Mutating a nanobody against a YdhG-like protein

A tryptophan, on a strand just past a proline-rich loop, marks the site considered here on the YdhG-like domain-containing protein of Caulobacter segnis. The binder is a nanobody, with binding loops CDR1, CDR2 and CDR3. Every structure and every verdict on binding comes from computation, and nothing is measured.

Target sequence: MVQSKATSVDDFMLEVSAERRPALDRLRALCLRTFGAEHELMAFGMPAYGPPKLPWIAFNSQKQHISLYAGQSALEAHADRLAGVDHGKGCVRWRRPEAMDFDLIAEMLEHVQARVRGA

Starting nanobody: QVQLQESGGGLVQAGGSLRLSCAASGRTSSINGMGWFRQAPGKEREFVAAINWDLGLANYADSVKGRFTISRDNAKNTVYLQMNSLKPEDTAVYYCAAILLSRSPTYEYYWGQGTQVTVSS

Computed backbone of the complex, before any changes:
Amino acid sequence: MVQSKATSVDDFMLEVSAERRPALDRLRALCLRTFGAEHELMAFGMPAYGPPKLPWIAFNSQKQHISLYAGQSALEAHADRLAGVDHGKGCVRWRRPEAMDFDLIAEMLEHVQARVRGA
Amino acid sequence: QVQLQESGGGLVQAGGSLRLSCAASGRTSSINGMGWFRQAPGKEREFVAAINWDLGLANYADSVKGRFTISRDNAKNTVYLQMNSLKPEDTAVYYCAAILLSRSPTYEYYWGQGTQVTVSS
């Protein structure tokens, strides 16, 4: 996986294709609303939220798809909603930005937020 | 509170391999992730590798990428660092580190006591 060399999420967003930019802007806005700007950073070559080496979530725009790394707990909690969606244990993938279900994404981010707050 | 216990350090010839282990005990249900730092004499402590518990992502320092692999045993709250193709430059005390889930922007690390790795030429 080719990692971005951007040192800020603002700079990362300049690398996103025009086709994907509106969806990634929306995803970023949702992450900022959920976690707060004080937790935003670049990690693993991608936008992330949480501790610098061990963020709670991350997202990326890759050659073939958009990825959200929301983690195993969030994906397991929403397994019924992920039927038919390309996903791994902790990552959801979309080939097209119009396929992104932002209601589901918001619920997964709130799941992660609740785990962080409950700690 | 989390307590960390490292093991597996030792003396090895250049080109050899070692496997470090770090077991976490105490309040382990809140662990966000674990990893390894190292410190050579007269140098600052530097990041080596970390693995995120929930995301399944591993992060590596450029100097060890391709030679070291971090992995996790979920059942034992233990992380491993497989160190291959060791070089004299890898000689250091290796410290296990853990970070708990927290909203604090300063993120507090918990540290092990360290285990010595010595790579002879």

Numbering runs sequentially along each chain, without an antibody scheme. All mutations are in the nanobody. Each mutant is made from and compared with the incumbent, the best design so far.

Problem: What does S30M+R103I+Y107F do? Ser30 in CDR1 has no steady contact. In CDR3, Arg103 hydrogen-bonds to target Gln113 and touches Val116, while Tyr107 hydrogen-bonds to target His39 and the Gly50 backbone and rests on Pro51 and Pro52.

Solution: The mutant is predicted to bind far more weakly and is dropped. It has no reliable pose. Phenylalanine lacks tyrosine's hydrogen-bonding hydroxyl, but any of the three mutations could be responsible.

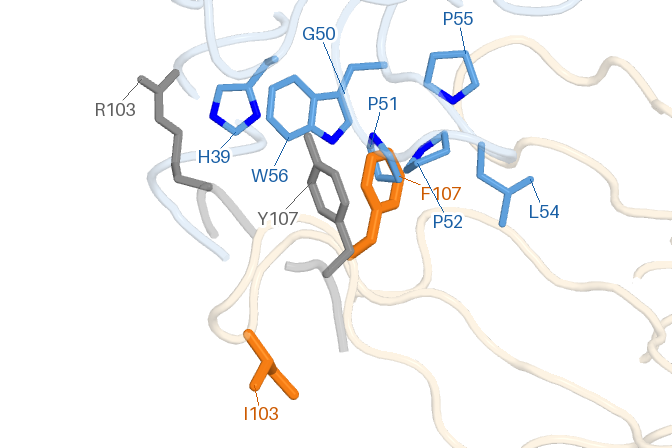
Y107F and R103I overlaid on the incumbent's pose near target His39, Pro51 and Trp56, with old side chains gray, new ones orange and target residues blue. These views use one predicted model apiece and draw its polar contacts as dashes; a bond that most other predictions lack is treated as absent in the text.

Problem: How does D54S fare? Asp54 in CDR2 lies against target Gly71 and Gln72, hydrogen-bonds with Gln72 and Ser73, and forms a salt bridge with Arg115.

Solution: It is expected to reduce affinity greatly, and the incumbent stays. No dependable pose emerges. Serine is shorter and uncharged, so the result suggests that the carboxylate anchors this loop.

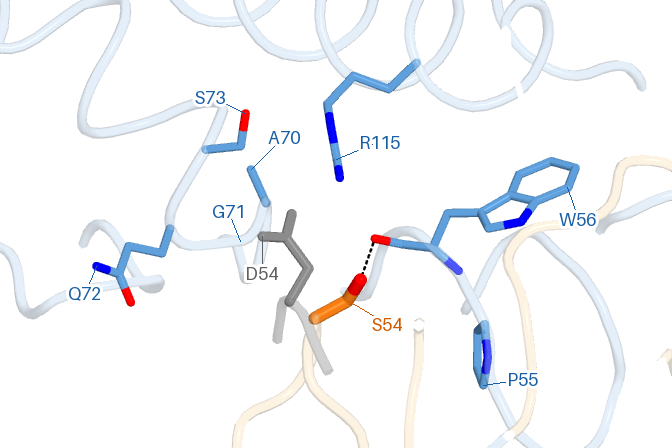
D54S beside target Gln72, Ser73 and Arg115.

Problem: What follows from G33Y+S102N+Y107F? Gly33 in CDR1 grazes target Leu54, Ser102 in CDR3 grazes target Trp56 and Val116, and Tyr107 again gives up the hydroxyl facing target His39.

Solution: The combination is predicted to impair binding severely and is discarded. The model cannot place it with confidence. Crowding at position 33 and the missing hydroxyl are both plausible causes.

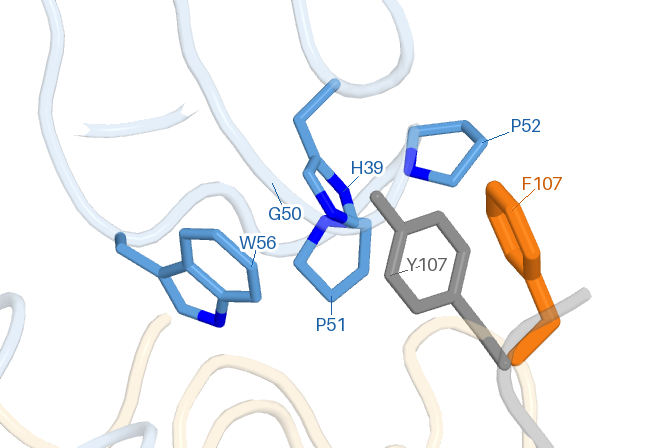
Y107F overlaid on the incumbent's pose near target His39, Gly50 and Pro51.

Problem: What about R103T alone? Besides contacting target Gln113 and Val116, Arg103 sits near the like charge of target Arg117.

Solution: Predicted affinity is about the same, so the arginine stays. Thr103 rests against target Val116 and Arg117. Relief from repulsion may offset the lost hydrogen bond.

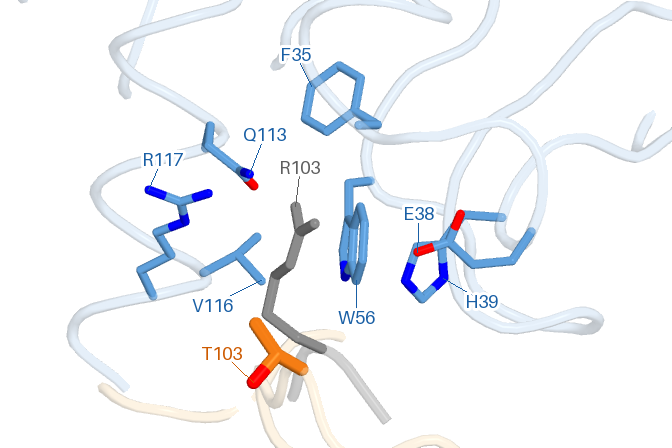
R103T near target Gln113, Val116 and Arg117.

Problem: Does I51L matter? Ile51 in CDR2 only brushes target Leu54.

Solution: Binding is predicted to be essentially unchanged, and the incumbent stands. Leu51 makes the same light contact. Nearby, Tyr107 gains contact with target Lys53 and Asp54 loses a hydrogen bond to target Ser73, shifts that perhaps balance.

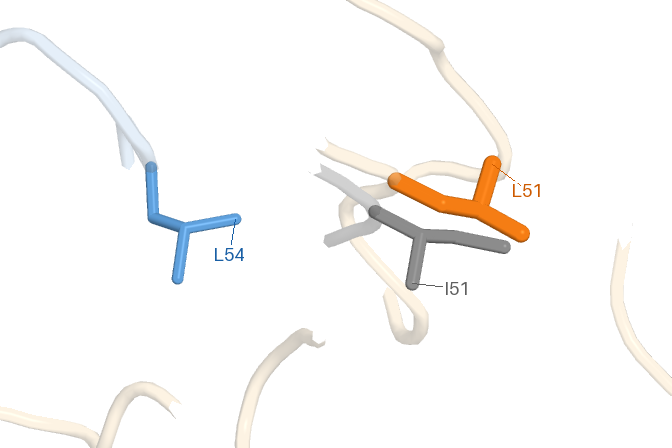
I51L beside target Leu54.

Problem: How does S30A+G33R+L57Q compare? Ser30 has no regular partner, Gly33 skims target Leu54, and Leu57 in CDR2 packs against target Phe44 and Tyr69.

Solution: A large loss of affinity is predicted, with no trustworthy pose, and the mutant is set aside. Polar glutamine may suit the aromatic patch poorly, or arginine may not fit where glycine sits.

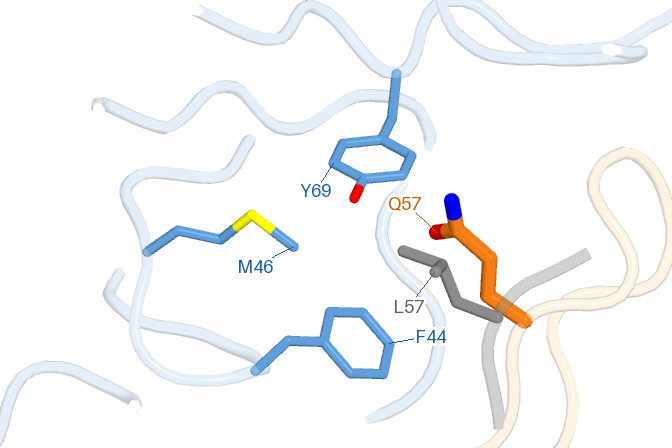
L57Q overlaid on the incumbent's pose near target Phe44, Met46 and Tyr69.

Problem: What happens with R103E+P105S+Y107I, all in CDR3? Arg103 lies by target Gln113 and Arg117, Pro105 has no lasting contact, and Tyr107 engages target His39 and the proline-rich loop.

Solution: This mutant is predicted to bind much more weakly and is rejected. Its placement is uncertain. Glutamate might complement target Arg117, but losing the tyrosine ring or proline's rigidity could outweigh that.

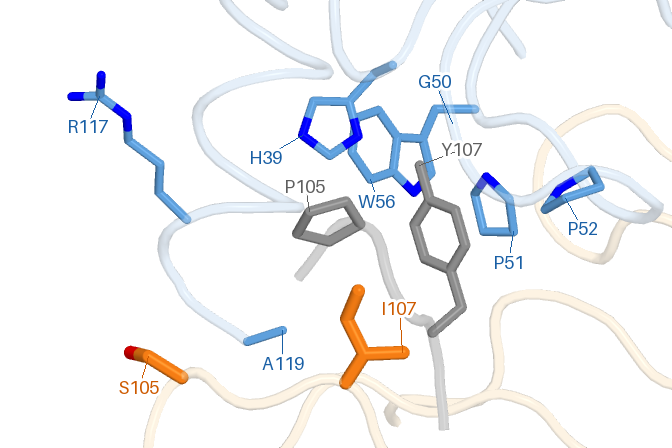
Y107I and P105S overlaid on the incumbent's pose near target His39, Pro51 and Arg117.

Problem: What is the effect of N32E? Asn32 in CDR1 hydrogen-bonds to the backbone of target Leu54.

Solution: It is expected to reduce affinity, so Asn32 stays. Glu32 trades that bond for a salt bridge with target Arg115, while nanobody Ala50 loses contact with target Leu54 and Tyr107 moves from target Pro52 to Leu54. The new charge pair apparently does not pay for the rearrangement.

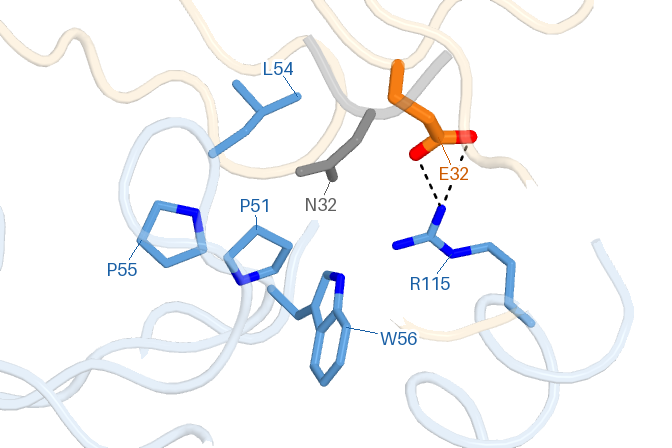
N32E near target Leu54, Trp56 and Arg115.

Problem: Where does S102L lead? Ser102 lightly touches target Trp56 and Val116.

Solution: Weaker binding is predicted, and the mutation is dropped. Leu102 merely grazes target Ala119, while Asp54 loses a hydrogen bond to target Ser73 and Tyr107 leaves target Pro52. Leucine may unsettle the pose without finding a surface to cover.

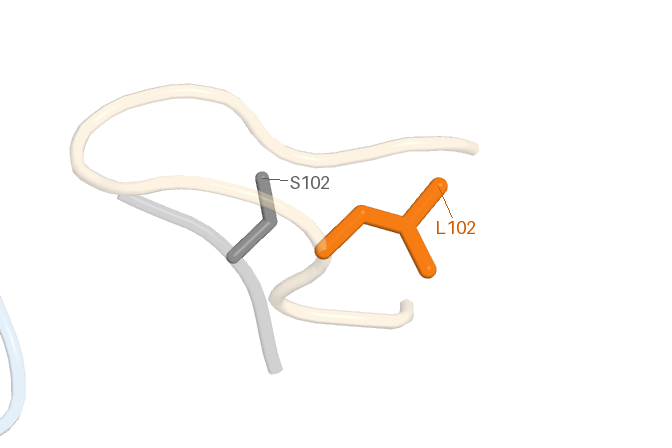
S102L with the old binder overlaid on the new pose and no target residue close enough to draw.

Problem: How is L101V received? Leu101 in CDR3 lies against target Arg115 and Ala119.

Solution: The mutation is predicted to impair binding and is not kept. Val101 has no steady contact, probably because it is too short to reach.

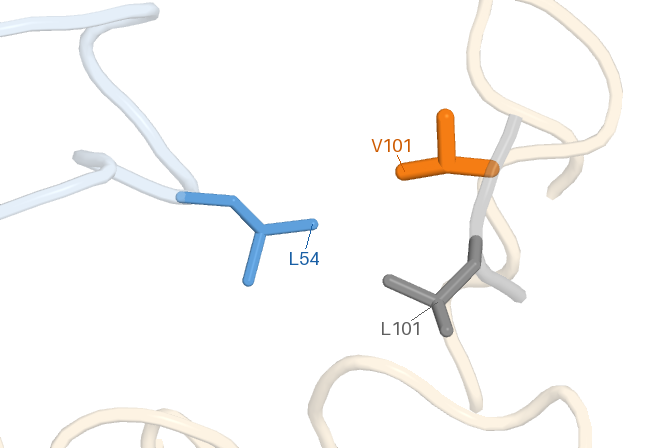
L101V near target Leu54, with the old binder overlaid on the new pose.

Problem: What does S104E bring? Ser104 in CDR3 makes no consistent contact with the target.

Solution: It is expected to reduce affinity sharply and is discarded. No credible pose results. The contacts do not explain this, though the larger, charged side chain might disturb the loop.

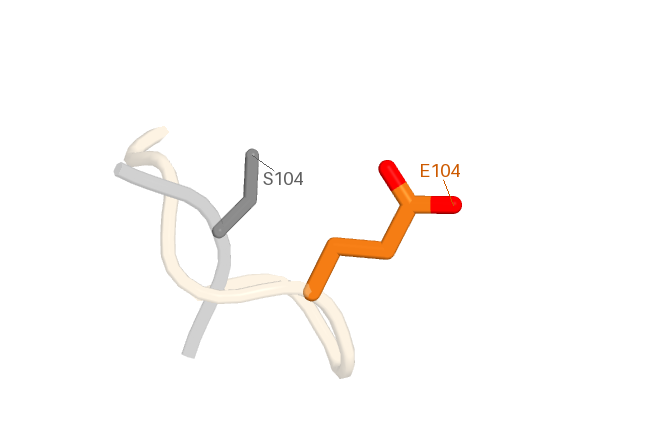
S104E overlaid on the incumbent's pose, with no target residue close enough to draw.

Problem: What comes of L57I+N59S+Y107F? In CDR2, Leu57 covers target Phe44 and Tyr69 and Asn59 touches Phe44, while Tyr107 bonds to target His39 and Gly50.

Solution: The mutant is predicted to bind far more weakly, lacks a settled pose and is dropped. Every mutant altering Tyr107 has done badly, which points to its hydroxyl, although each carries other mutations.

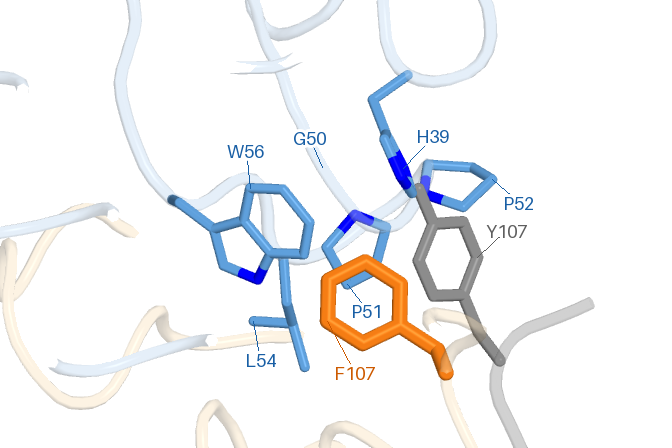
Y107F overlaid on the incumbent's pose near target His39, Gly50 and Pro52.

Problem: How does N52S turn out? Asn52 in CDR2 hydrogen-bonds to the backbone of target Pro55.

Solution: It is predicted to improve binding, and the mutant becomes the incumbent. Ser52 gives up that bond and just brushes target Leu54, while Arg103 gains a hydrogen bond to the backbone of target Arg117. A smaller side chain may let the nanobody settle more comfortably.

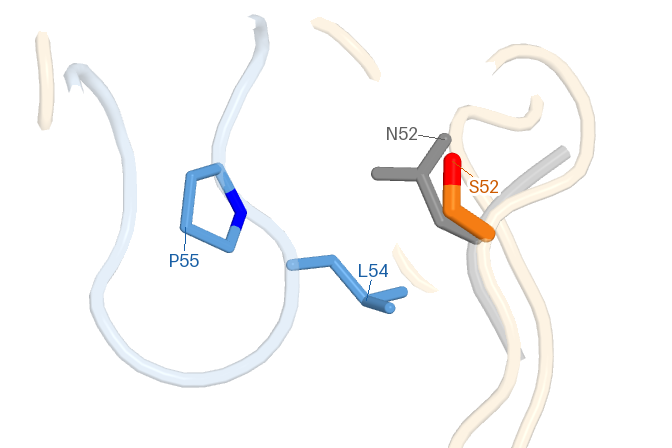
N52S beside target Leu54 and Pro55.

Problem: On this new incumbent, what does W53Y do? Trp53 in CDR2 has no stable target contact.

Solution: The mutation is expected to enhance affinity and is carried forward. Tyr53 only grazes target Gln72, but nanobody Leu55 now packs against target Phe44. The benefit may be indirect, through the seating of CDR2.

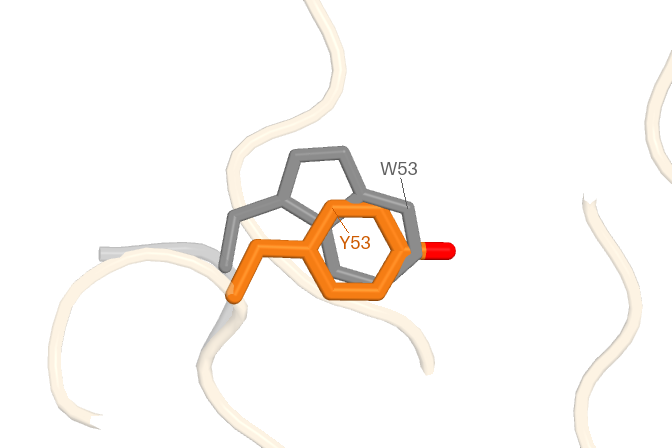
W53Y, with no target residue close enough to draw.

Problem: What results from N32Y+G56L+S104G, one mutation in each loop? Asn32 now only skims target Leu54 and Arg115, and neither Gly56 nor Ser104 has a steady contact.

Solution: The mutant is predicted to bind far more tightly and takes over as incumbent. Tyr32 packs against target Leu54, Leu56 meets target Lys89, and Gly104 brushes target Val116 and Arg117. Tyr53 gains a backbone hydrogen bond to target Gln72, and Tyr107 both packs against and hydrogen-bonds to target Trp56, although Leu101 loses target Val116 and Ala119. Added nonpolar contact and a more flexible CDR3 could both help, and no single mutation can take the credit.

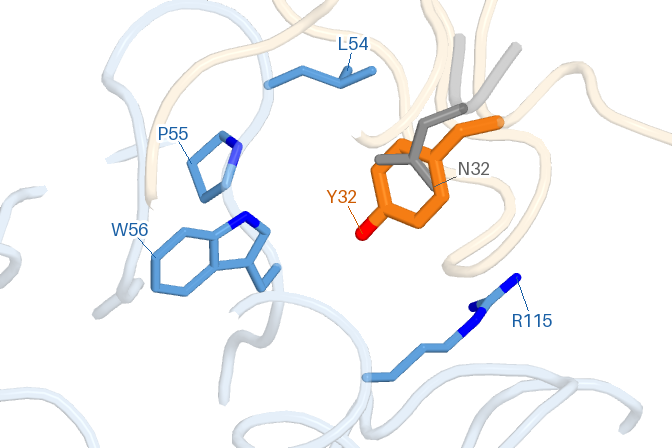
N32Y near target Leu54, Pro55 and Trp56.

Problem: How does S102Y behave? Ser102 is now in slight contact with target Val116.

Solution: Predicted binding hardly changes, so serine stays. Tyr102 only skims target Gly118. Like leucine earlier, it finds little to cover, but its tolerance in this background suggests that size alone does not decide the outcome here.

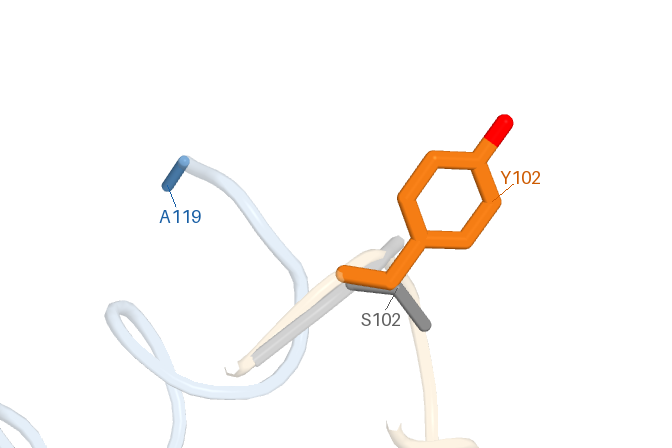
S102Y near target Ala119.

Problem: What is the consequence of L57S? Leu57 now nestles against target Met1, Phe44 and Tyr69.

Solution: It is predicted to impair binding greatly, and leucine is retained. Ser57 keeps only a faint contact with target Phe44. Leu55 also loses that ring, Tyr107 stops packing against target Trp56, and framework Phe37 leaves target Lys53. A small polar residue probably leaves the hydrophobic patch uncovered and loosens the wider interface.

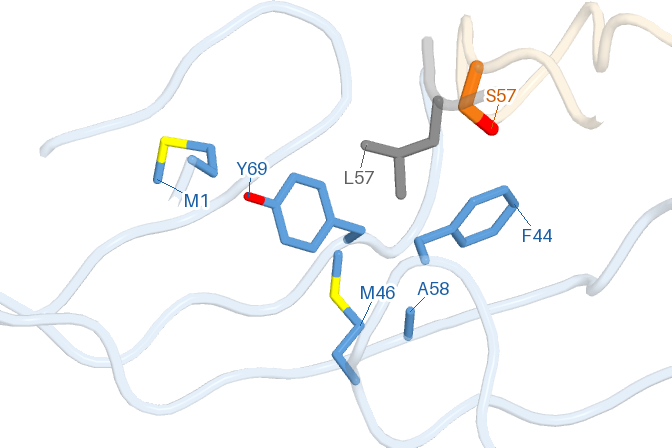
L57S near target Met1, Phe44 and Tyr69.

Problem: How does L55M+L57F+R103V perform? Leu55 sits among target Phe44, Trp56, Ile57 and Tyr69, Leu57 covers target Met1, Phe44 and Tyr69, and Arg103 grazes target Arg117.

Solution: Much weaker binding is predicted, so the incumbent holds. Met55 has no steady contact, Phe57 spreads over target Phe44, Pro55, Ala58 and Tyr69, and Val103 touches target Arg117. Tyr32 gains contacts with target Pro55 and Trp56, but hydrogen bonds from Tyr53 and Asn59 disappear. The larger ring may displace its neighbour, so hydrophobicity alone seems insufficient, though the mutations are not separated.

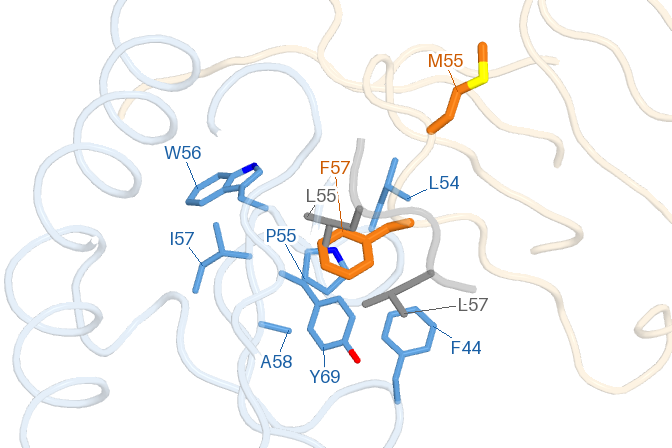
L57F and L55M near target Phe44, Trp56 and Tyr69.

Problem: What does L56M do? Leu56 in CDR2 leans on target Lys89.

Solution: Affinity is expected to stay about level, and leucine remains. Met56 makes no lasting contact, which suggests that touching target Lys89 contributes little.

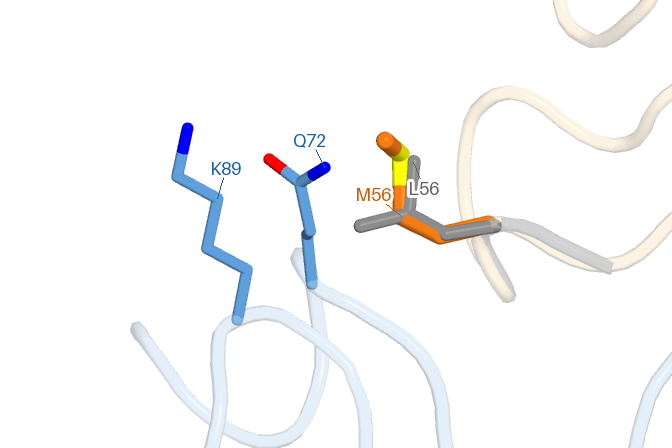
L56M near target Gln72 and Lys89.

The best design overall carries N32Y+N52S+W53Y+G56L+S104G. It is predicted to bind far more tightly than the starting nanobody, with a confidently modelled interface.

Final nanobody: QVQLQESGGGLVQAGGSLRLSCAASGRTSSIYGMGWFRQAPGKEREFVAAISYDLLLANYADSVKGRFTISRDNAKNTVYLQMNSLKPEDTAVYYCAAILLSRGPTYEYYWGQGTQVTVSS

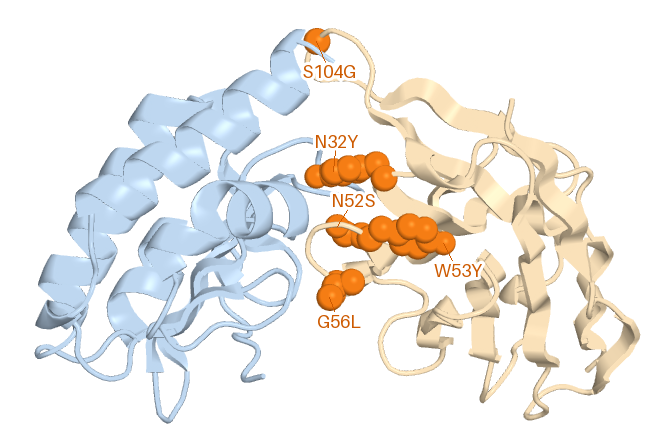
The whole final complex, with the target pale blue, the nanobody pale orange and side chains that differ from the start as orange spheres.

The predictions favor two anchors in CDR2. One is aspartate at 54, which pairs with target Arg115 and hydrogen-bonds to the backbone of Gln72 and Ser73. The other is leucine at both 55 and 57, covering the target's hydrophobic patch around Phe44 and Tyr69. Serine at 52 and tyrosine at 53 are favored alongside them, and leucine at 101 supplies the reach to target Arg115.

Around target Leu54 and Trp56, the predictions favor tyrosines at 32 and 107, though neither is isolated by a single mutation. Glycine at 104 and leucine at 56 arrive with Tyr32, and position 56 also accepts methionine. Framework Phe37 and Phe47 cover target Lys53, while positions 51 and 103 tolerate the single mutations tried.

The predictions argue against serine at 54 or 57, valine at 101, leucine at 102 and glutamate at 32 or 104. They favor keeping the charged anchor and the closely fitted leucines intact while adjusting the residues around them.